Researcher: A loop tryptophan stands out at this site on the DUF7041 domain-containing protein from Araneoidea. The target sequence, possibly a single domain, is: MPNDQSASIARVAMKAPPFWRANPALWFRQIESQFTLVGVTSEITKFHHIVAALQPEELEVVGDIMLNPPADEPYDALRKRLCSQYADFEEQRLRDLISGMQLGDRKPSRLLWK

The starting minibinder is: SNAGLSPGERARRRRRQVRRAYARFKGYVAEDLPAMRAAGLSPEERRRQVRQMRRRLNALLRRELAAQ

Structure prediction before any mutation:
């Protein structure tokens, strides 16, 4: 029963869209709607769908949860971590845009990239 | 440095600052639009999100320019 059908099942069920750093709350609302439509209810199944939608930088934010998922609610742990860690993302992105303008030709995005 | 600028030079610098802010803002919107579409937002919902983003930028700009 647990054999090589994982790729086929993933193709039939759903594929989460790329994580939306600027608005995690709306992203999770949409993905939870998709889970409902396709009948996904398992915490661990939802967990794997979220992980598959993350870029490397986002995976760093949840690395401890990936390496040692909570037995009880691994999806909930991911959701809370991503929402809290990116809560200020849009405002900080806009502040960096404005801060770079005040410093003349300084390039805040280059400094932040590291 | 802003320390040696005349009033006219400061005014031109602020106008450039505003123009660059809106040009960079367009880039941020372009980065978010695919995520909005993939998340299933309708065109109207996407326009609403962009308006909210622009209002936040405008509020931050007003605060920054008033502090100068």

How do they meet?

Modeller: The binder's two helices and connecting loop cover the region around that tryptophan, Trp20, and a target helix carrying Leu94, Leu97 and Ile98. All structures and binding changes here are computed, and none has been confirmed by measurement.

Researcher: What does Arg20→Gln do in the binder?

Modeller: This first-helix arginine has no lasting contact with the target. Predicted binding is about the same, and glutamine finds no partner either. The starting design remains the running best.

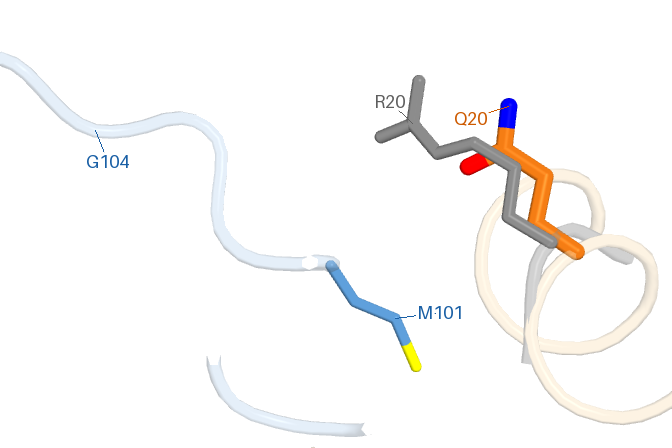
Arg20→Gln near target Met101 and Gly104, with the old side chain gray, the new one orange and target residues blue. Only one of the repeated predictions is pictured each time, with dashes for its possible hydrogen bonds; the discussion ignores those that don't recur across predictions.

Researcher: And Glu64→His, on the second helix?

Modeller: Glu64 touches target Ile98 and hydrogen-bonds to Gln102. The mutation is predicted to strengthen binding, so this mutant becomes the running best, on which further mutations build. Histidine keeps only the Ile98 contact, while binder Asp32 trades a salt bridge with target Arg93 for a hydrogen bond to Trp20. Removing a charge beside nonpolar Ile98 may be what helps.

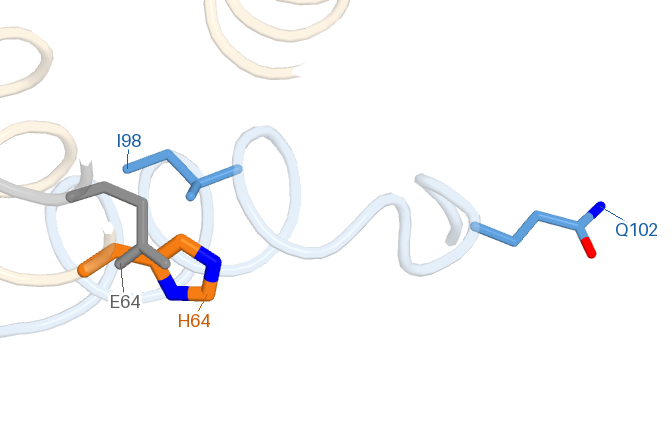
Glu64→His beside target Ile98 and Gln102.

Researcher: What about Gln49→Asp?

Modeller: Gln49, on the second helix, hydrogen-bonds to target Asn23. The change is computed to be unfavorable and is dropped. Aspartate keeps that bond, but binder Asp32 switches from target Trp20 to Arg110, and binder Ala35 also leaves the tryptophan. That looser hold on Trp20 may be the cost.

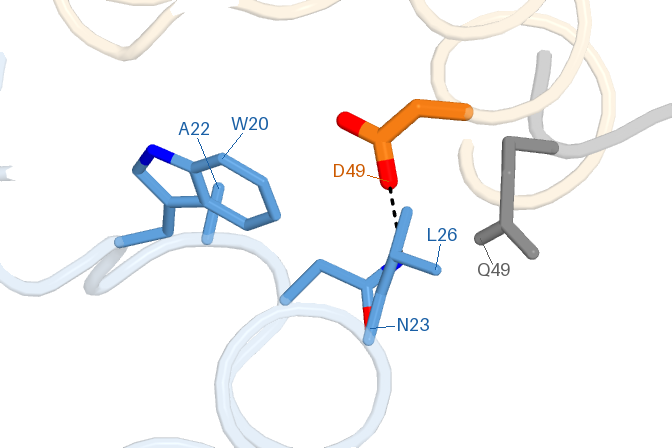
Gln49→Asp with target Trp20, Ala22, Asn23 and Leu26.

Researcher: How does Arg63→Met fare?

Modeller: Arg63, late in the second helix, lies near target Arg95, another positive charge. Predicted binding hardly moves, so arginine stays. Methionine removes the charge but makes no stable contact, suggesting that the repulsion matters little.

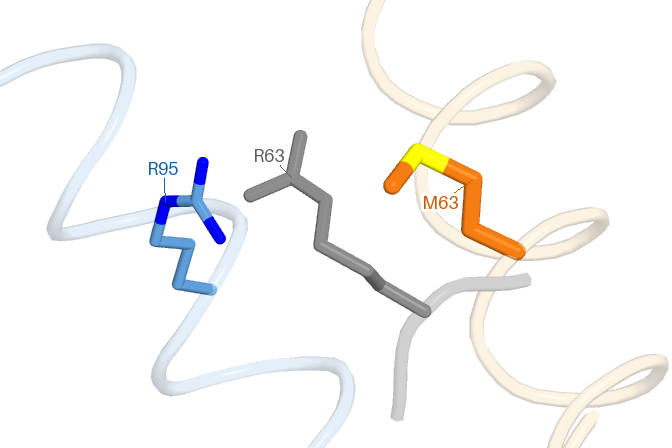
Arg63→Met near target Arg95.

Researcher: And Leu57→Ile, on the same helix?

Modeller: Leu57 rests against target Leu94 and Ile98. The modelled interface deteriorates, and leucine is kept. Isoleucine reaches only Leu94, although binder Tyr28 gains a hydrogen bond to target Glu90. Branching nearer the backbone probably fits this nonpolar patch less well.

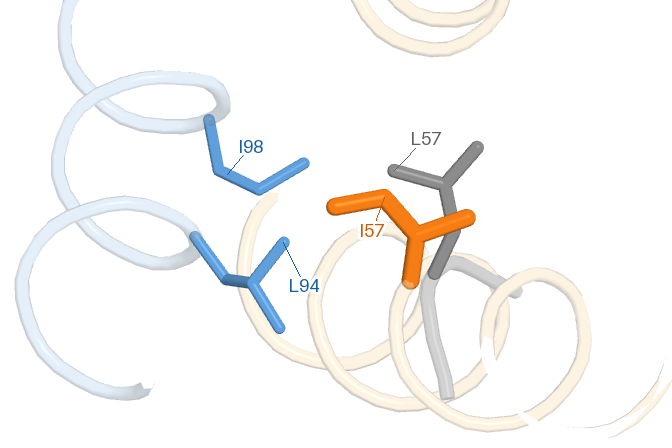
Leu57→Ile with target Leu94 and Ile98, the old binder overlaid on the new pose.

Researcher: What happens with Arg24→Lys?

Modeller: Arg24, on the first helix, lies against target Leu97 and hydrogen-bonds to its backbone. The mutation is computed to be roughly neutral and is not adopted. Lysine keeps the contact without the bond. Shifts elsewhere, including a new salt bridge from binder Arg13 to target Asp105, may compensate.

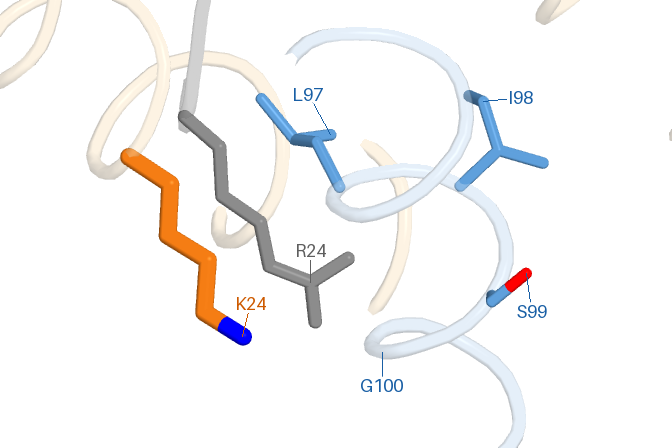
Arg24→Lys beside target Leu97, Ile98, Ser99 and Gly100.

Researcher: And next to it, Phe25→Leu?

Modeller: The ring of Phe25 meets target Leu94 and Leu97. Predicted binding is far weaker, so phenylalanine stays. The mutant cannot be placed reliably on the target, leaving no contacts to explain the loss. The ring may support the interface or the binder's own fold.

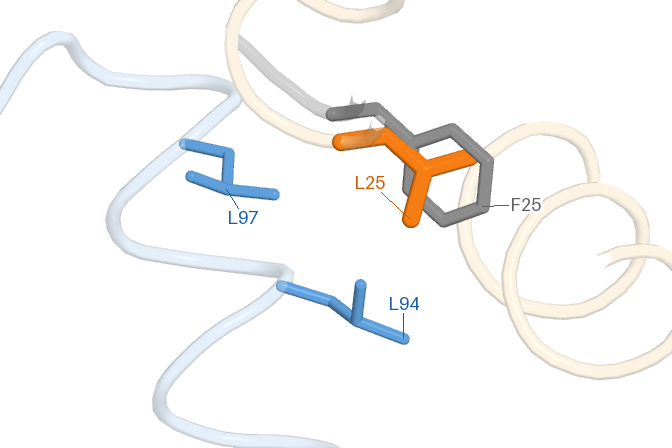
Phe25→Leu overlaid on the earlier design's pose, with target Leu94 and Leu97.

Researcher: What does Ala39→Met do?

Modeller: Ala39, near the end of the first helix, touches target Trp20 and makes a backbone hydrogen bond to Gln30. The modelled interface improves, making this the running best. Methionine extends among target Pro17, Trp20, Leu26, Trp27 and Gln30, probably filling a largely nonpolar hollow that alanine leaves open. Binder Tyr28 also gains a hydrogen bond to target Glu90, and binder Glu31 a salt bridge to target Arg93.

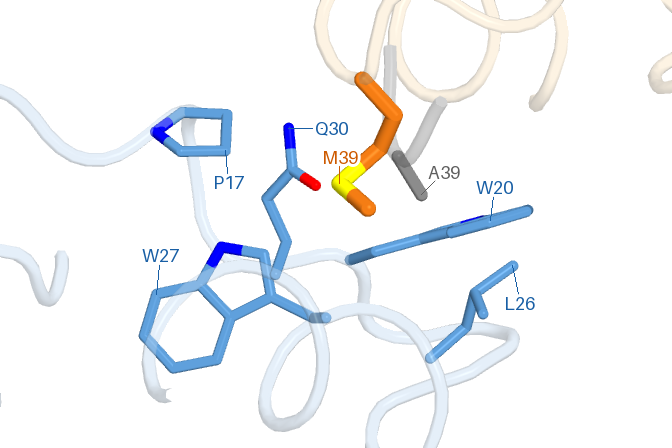
Ala39→Met among target Pro17, Trp20, Leu26, Trp27 and Gln30.

Researcher: How about Glu31→Trp?

Modeller: Glu31 makes that salt bridge from the first helix. The mutation is predicted to weaken binding and is discarded. Tryptophan only grazes target Arg93, so its bulky ring may sit in polar surroundings with little to bury it.

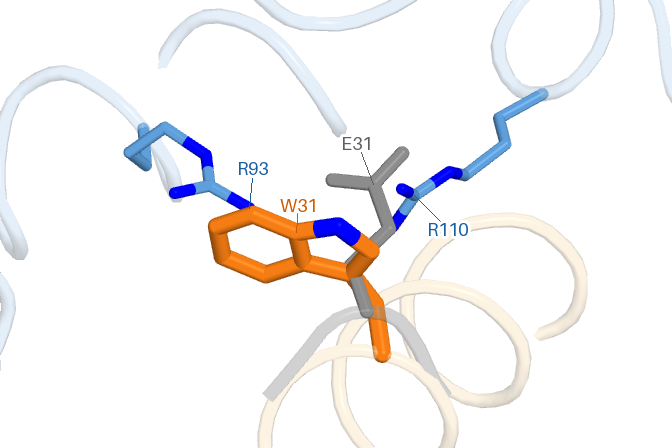
Glu31→Trp near target Arg93 and Arg110.

Researcher: And Met39→Phe?

Modeller: Met39 occupies the hollow beside target Trp20 and Trp27. Predicted binding is weaker, so methionine remains. Phenylalanine touches the same residues, so the contacts don't explain the difference. Perhaps a flexible chain fits more easily than a rigid ring.

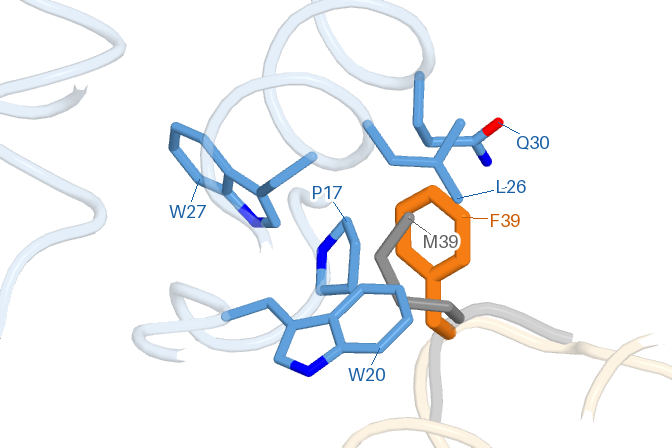
Met39→Phe among target Pro17, Trp20, Leu26, Trp27 and Gln30.

Researcher: What comes of Asp32→Asn?

Modeller: Asp32, on the first helix, leans on target Trp20 and hydrogen-bonds to it. The mutation is computed to be favorable and joins the running best. Asparagine keeps the hydrogen bond and adds no contacts. A neutral amide plausibly costs less to draw out of water than a charged carboxylate.

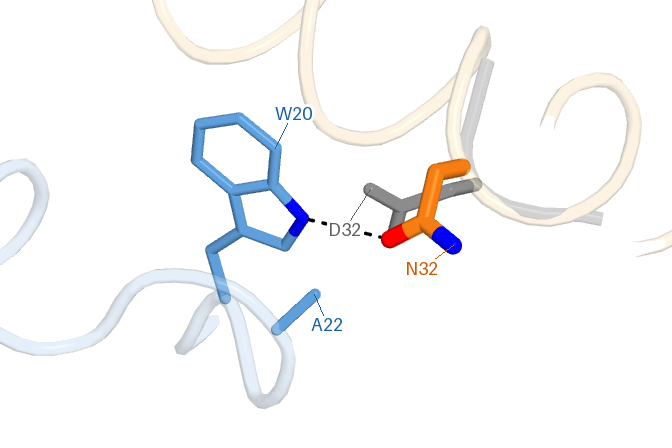
Asp32→Asn beside target Trp20 and Ala22.

Researcher: What about His64→Tyr?

Modeller: His64 sits against target Ile98. Predicted binding is essentially unchanged, and histidine stays. Tyrosine touches Ser99 as well as Ile98, but the extra reach apparently adds little.

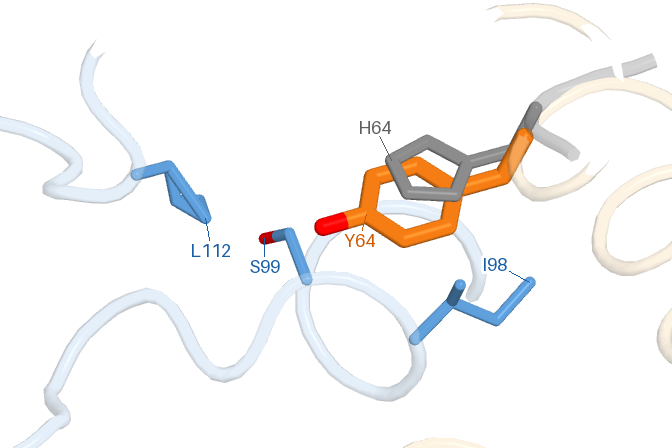
His64→Tyr with target Ile98, Ser99 and Leu112.

Researcher: And Glu31→Gln?

Modeller: Glu31 still pairs with target Arg93. The change is computed to be about neutral, so glutamate is retained. Glutamine merely brushes Arg93, which suggests that the salt bridge is dispensable and that tryptophan's penalty here comes from its size or nonpolar character.

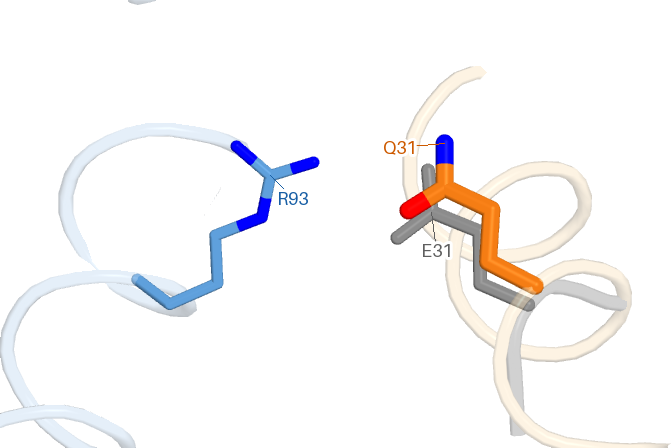
Glu31→Gln near target Arg93.

Researcher: How does Asn32→Ile fare?

Modeller: Asn32 hydrogen-bonds to target Trp20. The modelled interface deteriorates, and the running best stands. Isoleucine touches the tryptophan, but its side chain cannot hydrogen-bond, which is the likely cost. Binder Tyr28 also loses its bond to target Glu90.

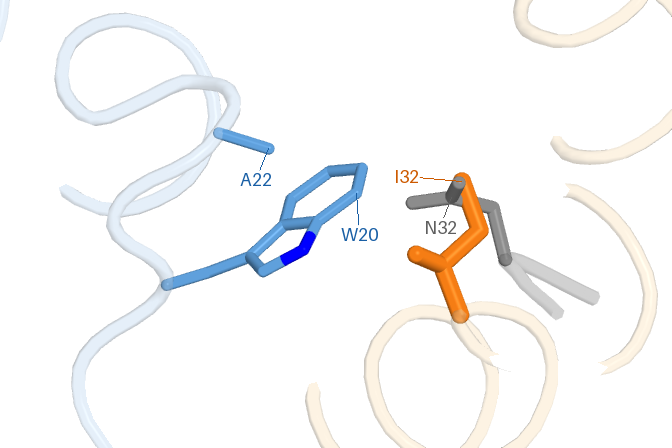
Asn32→Ile beside target Trp20 and Ala22.

Researcher: What does His64→Val do?

Modeller: Histidine's partner is again target Ile98. Predicted binding stays level, and the mutation is not carried forward. Valine keeps that contact. With histidine, tyrosine and valine comparable, losing glutamate's charge seems more important than gaining a ring.

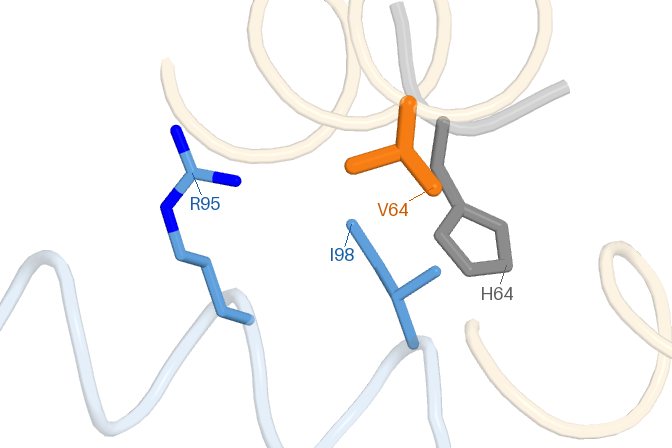
His64→Val with target Arg95 and Ile98.

Researcher: And Asn32→Val?

Modeller: This again replaces the amide bonded to target Trp20. It is predicted to weaken binding, so asparagine stays. Like isoleucine, valine touches the ring without a hydrogen bond, and the bond from binder Tyr28 to target Glu90 disappears. Nonpolar contact alone seems a poor substitute here.

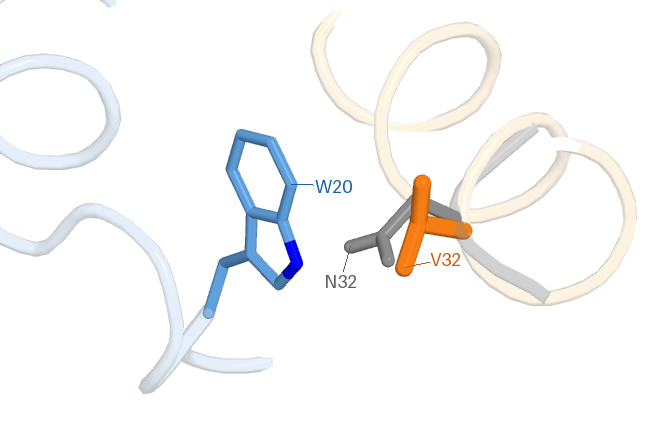
Asn32→Val beside target Trp20, the old binder overlaid on the new pose.

Researcher: Which design comes out best overall?

Modeller: The one combining Glu64→His, Ala39→Met and Asp32→Asn. Its predicted binding is far stronger than the starting design's, and its interface is modelled with confidence. Its sequence is: SNAGLSPGERARRRRRQVRRAYARFKGYVAENLPAMRAMGLSPEERRRQVRQMRRRLNALLRRHLAAQ

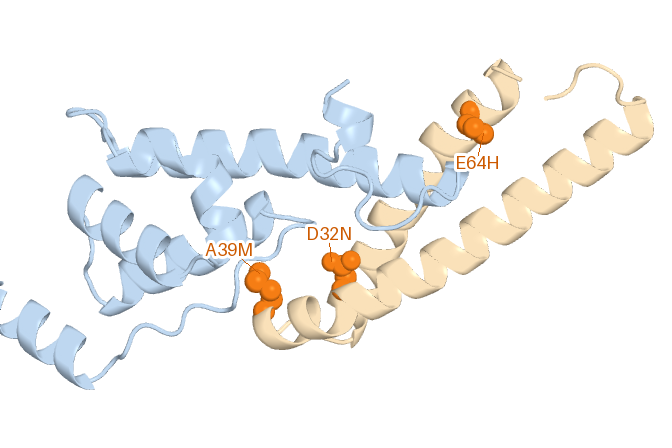
The final complex, with the target pale blue, the binder pale orange and the side chains that differ from the start as orange spheres.

Researcher: So what does this target want from a binder?

Modeller: Around target Trp20, the predictions favor a neutral hydrogen-bonding partner at binder position 32 and a long, flexible, nonpolar side chain at 39, with binder Gln49 reaching target Asn23. Along the target helix bearing Leu94, Leu97 and Ile98, they favor keeping the binder's Phe25 and Leu57 and placing an uncharged residue at 64. Binder Tyr28, Leu60 and Leu61 also line that helix, though no mutant tests them.

The predictions tolerate lysine at 24, methionine at 63 and glutamine at 20 or 31. They disfavor branched nonpolar residues at 32, phenylalanine at 39, tryptophan at 31, aspartate at 49, isoleucine at 57 and, most strongly, leucine in place of the ring at 25.